The binding site on this bacterial pseudouridine synthase posed a problem of mixed chemistry. Nonpolar side chains lay among acidic and basic ones on strands and neighboring loops, so a binder had to cover hydrophobic surface without stranding polar groups away from water. Variants of a nanobody were compared at this site, each made from the running best. Every structure and binding outcome described here was computed, and none was measured.

Target sequence: MEVIYEDNHIIAINKACGDVVQGDKTGDETVLDKVKHYLKVKYNKPGNVYLGLPHRLDRPTSGILILAKTSKVLPRLNKLFQTKDGMRKVYWAVVDKRPPKYTETLEHYLRKDEEKNRSYAYTEPKPGSKFASLTYRHVASIDRYHLLEVEIHTGRHHQIRVQLRQLKMHIKGDLKYGAPRSNKNKGIHLHARKVELMHPVRKEPLTIVADPPKDPVWDEFMKLFKAGKFSPVEV

Starting nanobody: QLQLVESGGGLVQAGGSLRLSCTASGSFNSMGWFRQGPGKEREFVAVITGSDGKTYYVDSVKGRFTISRDNAKNTLYLQMNSLKSEDTAVYYCAATNGRNLFRKDYWGKGTRVTVSS

In silico complex, binder last:
């Protein structure tokens, strides 16, 4: 388990693909269980360890997961994730089709189907749908794969996966949303790369960055990133 | 249609100072400076809020950089002192009429700052 930031109030980890965030029917060790154990050992705590979960990542998604170390801080983090005023969230997504524009804001209305555990996107409001917005930038390509920097402005179920699918840009490994095959690790190439937030207690800016998993595709894009070869930000 | 125009970038020796300016064609609730160094992602540097005038800085520039604003001239400033080689970047002026400190809707084209050792 990789801890990427920790202070007295919050802890952030780099979630691996396939890690389950909160308990399921199998009883497998969750990310919450792992982080509680880490805190218990690190601080030699004799009793139960509190850990609050203000947001989730999809099981096949990797990257930044932020947790509250105190019950006092949890509602403050919940508000940051809900209101957009004190937080900016950036993902990296590897897609199998060159985007039609170098940058674009996608706006849809998303409706979750609980039984199928998937979301559907519509261009106009539908009963039970919720507004969803993201902006993508095409920052690099290697062969048939294209890396998008994706800033989300809302946090809907499977939002990035379904919104990119509407443009037939399938995230690598994401069978549910149109990719032709899975990845070996059963993950997808969607990574919660960076969060900028107002710290819920200190009221100061905090930046958290997580590197993508080590694999041949992520590694090649990381080489381009470190070499300064991502496309510049357009205005 | 609102525009942001930066000026004041250039080449400076480590330990030196520069003052960046950004002239806006209208008023904004929140204005700030962001930067992008070679091979790096764009990062937040400093922001000043319009309603209460509060300023916020990334840790790496606290005590060295000062953001200020002249509302009468619609001009934003960044005084950069004790410059280091890691401050080398394109600096962008950014603004929003919203309240988010990190998300801006309007961006300038940037001004380059190079800090030589």
């Amino acid at each position: 388990m990789e801890v990427i930031y920790e202070d007295n109030h919050i802890i952030a980890i780099n979630k691996a693909c396939g890690d389950v965030v909160q308990g399921d029917k199998t009883g497998d060790e969750t990310v919450l269980d792992k982080v509680k154990h880490y805190l218990k050992v690190k601080y030699n705590k004799p009793g139960n360890v509190y850990l609050g979960l203000p947001h989730r990542l999809d099981r096949p998604t990797s990257g930044i997961l932020i947790l509250a170390k105190t019950s006092k801080v949890l509602p403050r983090l919940n508000k940051l994730f809900q209101t957009k005023d004190g937080m900016r969230k950036v993902y990296w997504a590897v897609v199998d089709k060159r985007p039609p524009k170098y940058t674009e804001t996608l706006e849809h209305y998303l409706r979750k189907d609980e039984e199928k555990n998937r979301s559907y996107a519509y261009t106009e409001p539908k009963p039970g749908s919720k507004f969803a917005s993201l902006t993508y930038r095409h920052v690099a390509s290697i062969d048939r794969y294209h890396l998008l920097e994706v800033e989300i402005h809302t946090g809907r179920h499977h939002q990035i996966r379904v919104q990119l699918r509407q443009l037939k840009m399938h995230i690598k490994g994401d069978l549910k949303y149109g990719a032709p095959r899975s990845n070996k690790n059963k993950g997808i190439h969607l990574h919660a790369r960076k969060v900028e937030l107002m710290h819920p207690v200190r009221k100061e800016p905090l930046t958290i960055v997580a590197d993508p998993p080590k694999d041949p595709v992520w590694d090649e894009f990381m080489k381009l990133f470190k070499a300064g070869k991502f496309s510049p930000v357009e205005v | 249609q609102l525009q942001l125009v930066e000026s004041g970038g250039g080449l400076v020796q480590a330990g030196g100072s520069l003052r960046l300016s950004c002239t806006a064609s209208g008023s904004f609730n929140s204005m700030g400076w962001f930067r992008q160094g070679p091979g790096k992602e764009r990062e937040f540097v400093a922001v000043i809020t319009g309603s209460d005038g509060k300023t916020y800085y990334v840790d790496s520039v606290k005590g060295r950089f000062t953001i200020s604003r002249d509302n009468a001239k619609n001009t934003l400033y960044l005084q950069m002192n004790s410059l280091k080689s890691e401050d080398t970047a394109v600096y962008y002026c950014a603004a929003t009429n919203g309240r988010n400190l990190f998300r801006k809707d309007y961006w300038g084209k940037g001004t380059r700052v190079t800090v030589s050792s």

Numbering is sequential along each chain and follows no antibody convention.

## Trial 1: L101I

Binder L101, in the CDR3 loop, rested against target M198 and was changed to isoleucine. The modelled interface improved, and L101I was carried forward. I101 touched the same methionine, so the contacts did not explain the gain, although branching nearer the backbone may have suited the loop.

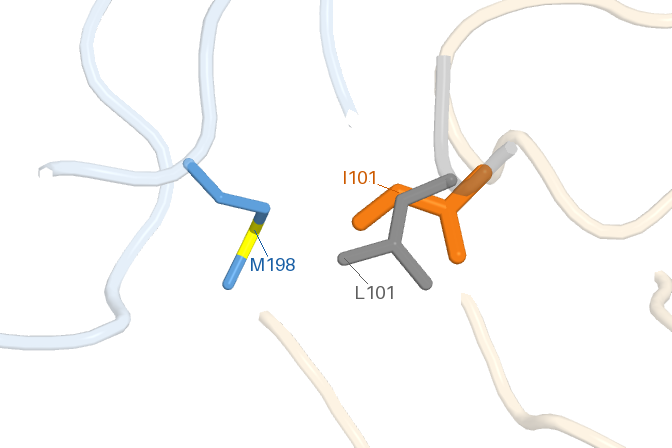
L101I beside target M198, with the old side chain gray, the new one orange and the target blue. These views use one predicted model apiece and draw its polar contacts as dashes; the text follows the consensus of the predictions, so the two can differ.

## Trial 2: F102Q

Glutamine replaced binder F102, a CDR3 residue whose ring lay against target G86, R88, E196, L197, M198 and P205. The edit was computed to be strongly unfavorable and was dropped. No reliable binding arrangement emerged, probably because a polar amide could not replace a broad nonpolar ring.

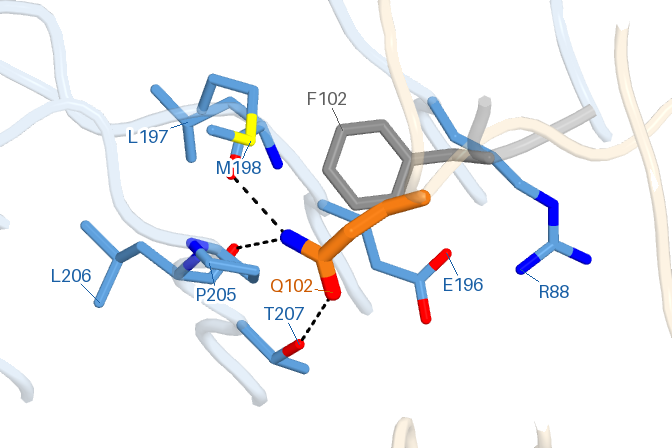
F102Q with target R88, E196, L197, M198 and P205 to T207.

## Trial 3: G50V

Binder G50, in CDR2, had no consistent target contact and was changed to valine. This was predicted to destabilize the complex greatly, so glycine stayed. V50 also lacked a steady partner. The cost may have arisen within the nanobody, since glycine permits backbone angles and tight spaces that valine does not.

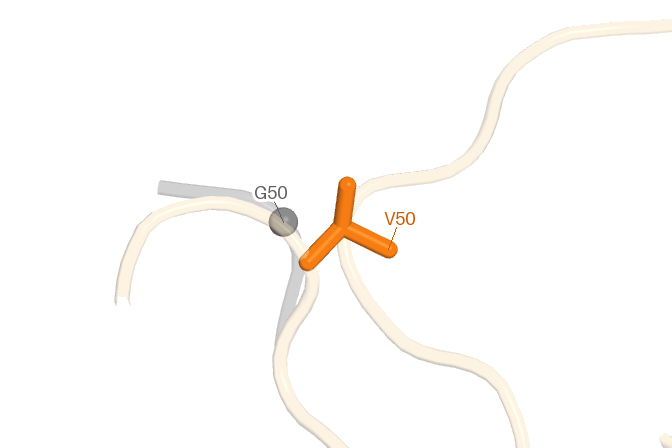
G50V, with no target residue near enough to draw.

## Trial 4: F102D

Aspartate was substituted for binder F102, whose ring spanned the target patch from R88 to M198 and P205. The modelled interface deteriorated sharply, and the edit was discarded. The variant could not be placed with confidence. Burying a carboxylate on partly nonpolar surface near target E196 was probably costly.

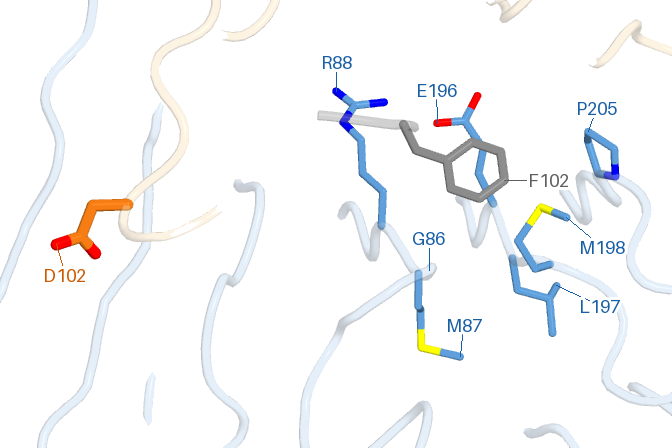
F102D laid onto the earlier design's pose, with target G86 to R88, E196 to M198 and P205.

## Trial 5: R99K

Lysine replaced binder R99, a CDR3 residue without a steady target contact in the running best. The edit was computed to be about neutral, and arginine was retained. K99 found no lasting partner either. Binder R42 no longer sat near the like charge of target R88, but this brought no evident benefit.

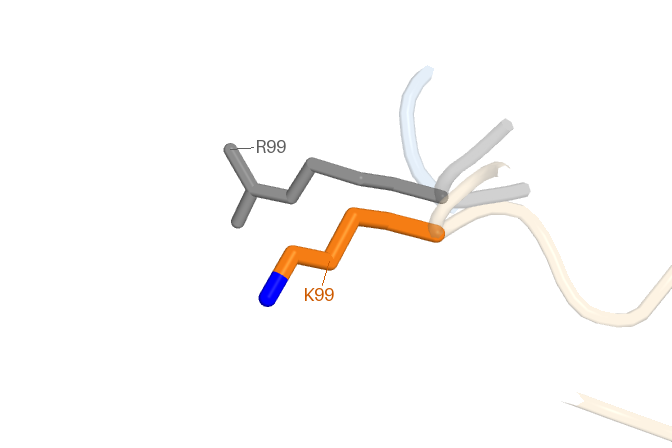
R99K, with no target residue within drawing range.

## Trial 6: T49I

Binder T49, in CDR2, made no persistent contact with the target and was changed to isoleucine. The modelled interface was essentially unchanged, so threonine stayed. I49 was likewise unengaged, which suggested that either branched side chain could be accommodated.

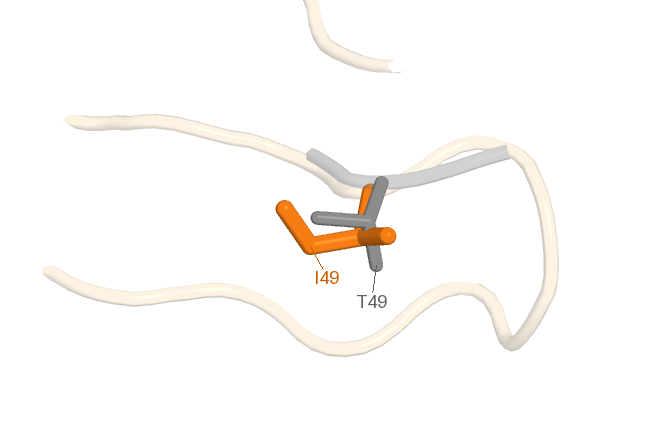
T49I, with no target residue close enough to show.

## Trial 7: R103S

In CDR3, binder R103 lay against target H153 and was shortened to serine. Predicted stability remained about the same, and the edit was not adopted. S103 formed a hydrogen bond to target E151, which may have offset the lost packing.

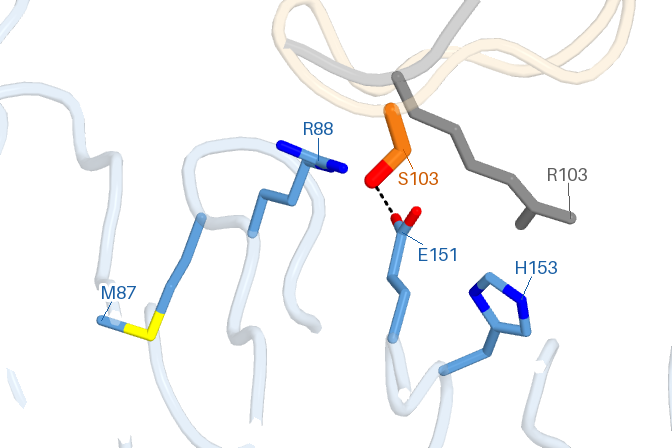
R103S with target M87, R88, E151 and H153.

## Trial 8: N100T

Threonine replaced binder N100, which hydrogen-bonded from CDR3 to the backbone of target K84 and M87. The edit was computed to be unfavorable and was set aside. T100 touched target K84 and D85 without those bonds. Its shorter side chain probably could not reproduce the amide's reach into the target loop.

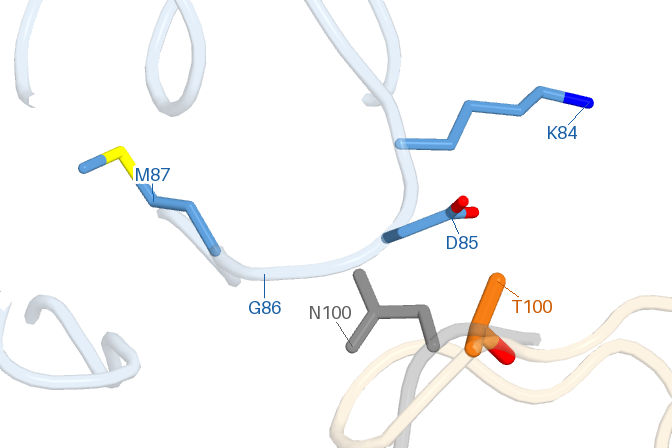
N100T with target K84, D85, G86 and M87.

## Trial 9: R103L

Binder R103, in contact with target H153, was changed to leucine. A large destabilization of the complex was predicted, and arginine stayed. The variant had no dependable binding mode. Since serine had been tolerated, the likely difficulty was a nonpolar group in polar surroundings, more than the loss of charge.

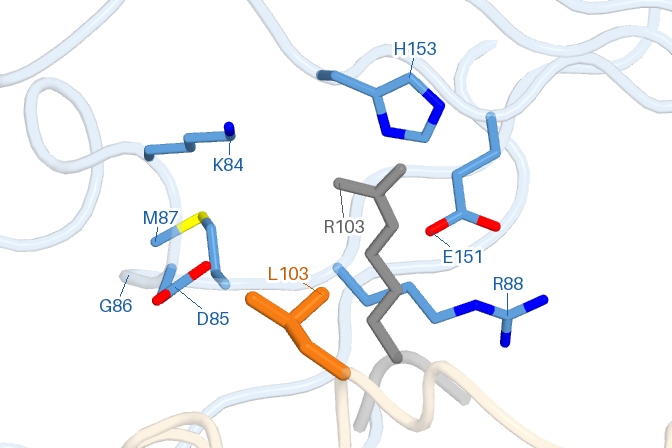
R103L with target K84 to R88, E151 and H153.

## Trial 10: F102L

Leucine took the place of binder F102, which reached target G86 and R88 as well as E196 to M198 and P205. The modelled interface deteriorated severely, so the edit was dropped. L102 kept only target L197, M198 and P205. Binder N100 traded its backbone bond with target M87 for one with D85, binder R103 left target H153, and binder E41 gained contact with target V209. Hydrophobicity alone appeared insufficient to fill the site.

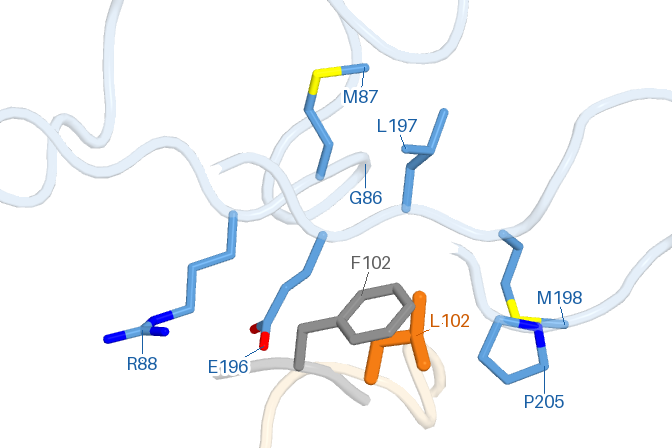
F102L with target G86 to R88, E196 to M198 and P205.

## Trial 11: F102I

Binder F102, seated on the target patch around R88, M198 and P205, was changed to isoleucine. This was computed to be highly unfavorable and was not kept. I102 held target E196 to M198 and P205 but missed G86 and R88, while binder R103 lost target H153. Like leucine, it seemed too small to span the patch.

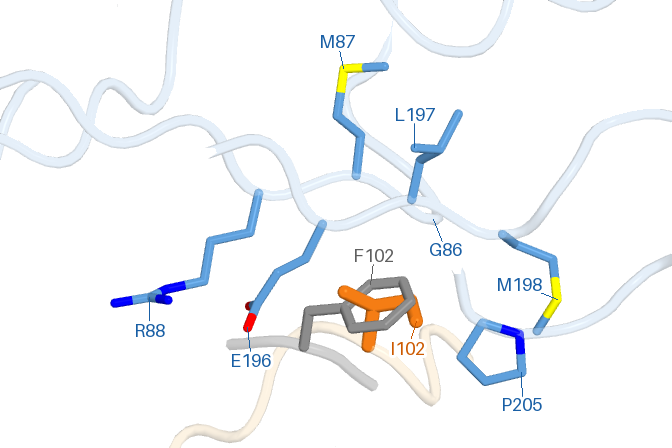
F102I with target G86 to R88, E196 to M198 and P205.

## Trial 12: F102H

Histidine replaced binder F102, whose contacts included target L197, M198 and P205. The edit was predicted to destabilize the complex severely, and phenylalanine remained. The nanobody's placement became uncertain. Aromatic character was apparently not enough when the ring was smaller and more polar.

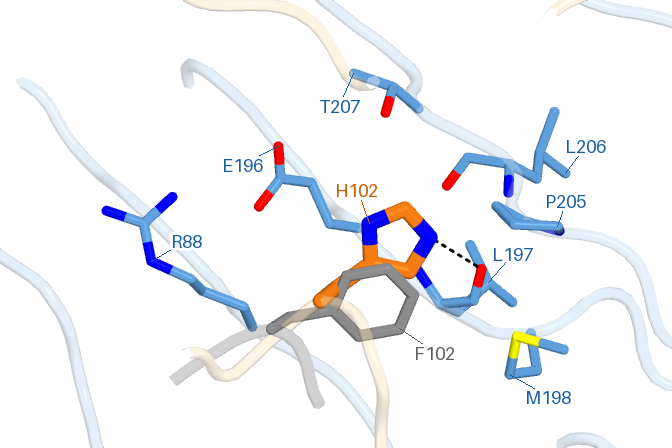
F102H with target R88, E196 to M198 and P205 to T207.

## Trial 13: R103P

Proline was substituted for binder R103, which leaned on target H153. The modelled interface deteriorated greatly, leaving the running best unchanged. No trustworthy arrangement was obtained. Proline lacks the polar side chain of arginine or serine, and its constrained backbone may also have distorted CDR3.

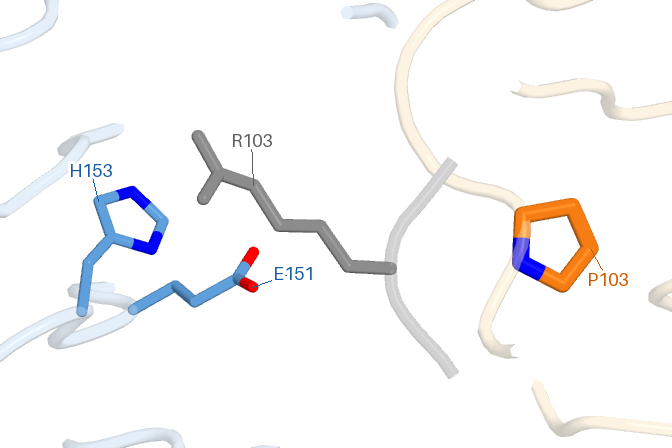
R103P laid onto the earlier design's pose, with target E151 and H153.

## Trial 14: N100L

Binder N100, hydrogen-bonded to the backbone of target K84 and M87, was changed to leucine. The computed effect was strongly unfavorable, and asparagine was retained. The variant had no well-defined position on the target. Leucine is close to asparagine in size, so this result, like N100T, pointed to a need for the amide.

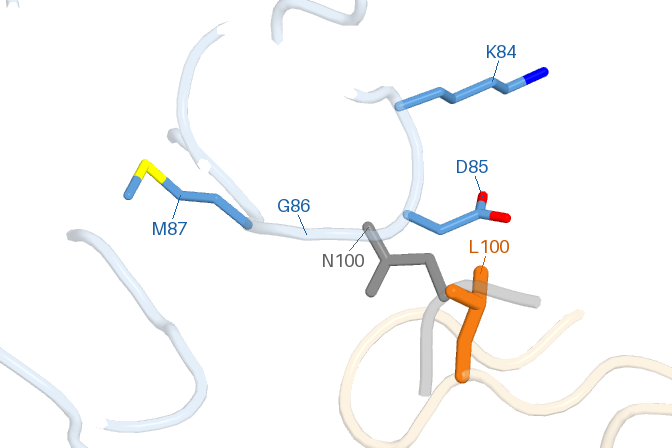
N100L with target K84, D85, G86 and M87.

## Trial 15: K104A

Alanine replaced binder K104, a CDR3 residue with no steady target contact. The edit was predicted to stabilize the complex greatly and was carried forward with L101I. A104 had no steady contact either, but the nanobody shifted on the target. Binder N100 gained hydrogen bonds to the backbone of target D85 and G86, and binder D59 moved away from the like charge of target E204. Binder Y56 exchanged target M198 for E204, while binder E41 lost its packing against target R193. The benefit was probably indirect, with the smaller, uncharged residue letting CDR3 settle differently.

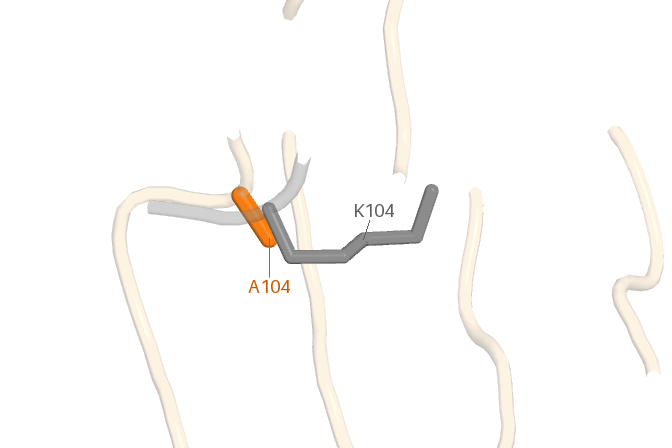
K104A with the old binder laid onto the new pose and no target residue near enough to draw.

## Trial 16: Y56E

Binder Y56, just beyond CDR2, rested on target E204 and P205 and was changed to glutamate. The modelled interface deteriorated, so tyrosine stayed. E56 touched both residues but brought a negative charge close to target E204. Repulsion was a likely cause, perhaps together with the loss of the ring.

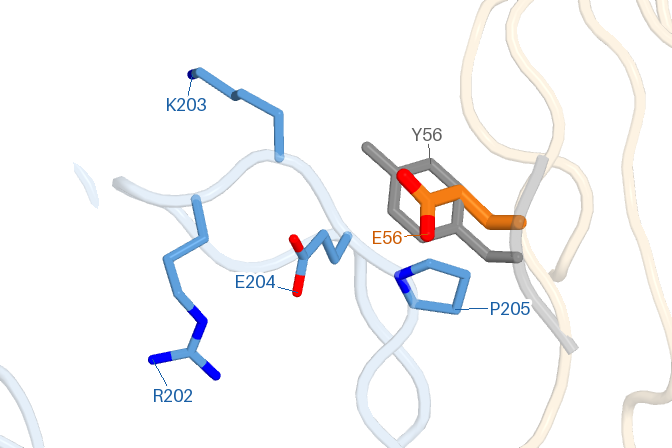
Y56E with target R202, K203, E204 and P205.

## The overall best and the target's preferences

The overall best design carried L101I and K104A. Its interface was predicted with confidence and computed to be far more favorable than that of the start.

Final nanobody: QLQLVESGGGLVQAGGSLRLSCTASGSFNSMGWFRQGPGKEREFVAVITGSDGKTYYVDSVKGRFTISRDNAKNTLYLQMNSLKSEDTAVYYCAATNGRNIFRADYWGKGTRVTVSS

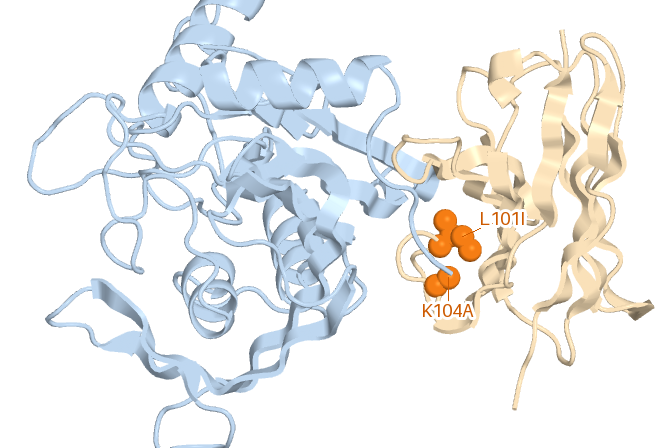
The whole final complex, with the target pale blue, the binder pale orange and the side chains changed by L101I and K104A as orange spheres.

The predictions favored an interface centered on CDR3. Binder position 102 needed phenylalanine against target E196 to M198 and P205, and every smaller substitute tried, whether aliphatic, polar or charged, was strongly disfavored. Position 100 favored asparagine, which bonded to the target loop's backbone. Isoleucine was preferred to leucine at 101, and alanine to lysine at 104. Position 103 accepted polar arginine or serine, although serine was tested only before the nanobody shifted. In the final model, binder R103 formed salt bridges with target D85 and E151 and hydrogen bonds to H153 and the K84 backbone.

Outside this loop, binder Y56 covered target E204 and P205. Binder F44 and V47 also met target P205, binder E41 paired with target R193 and K194, and binder R42 bonded to the target K194 backbone, though these four positions were never varied. The predictions favored keeping Y56 and G50, and avoiding valine at 50, an acid at 56, loss of the amide at 100 or the phenyl ring at 102, and leucine or proline at 103.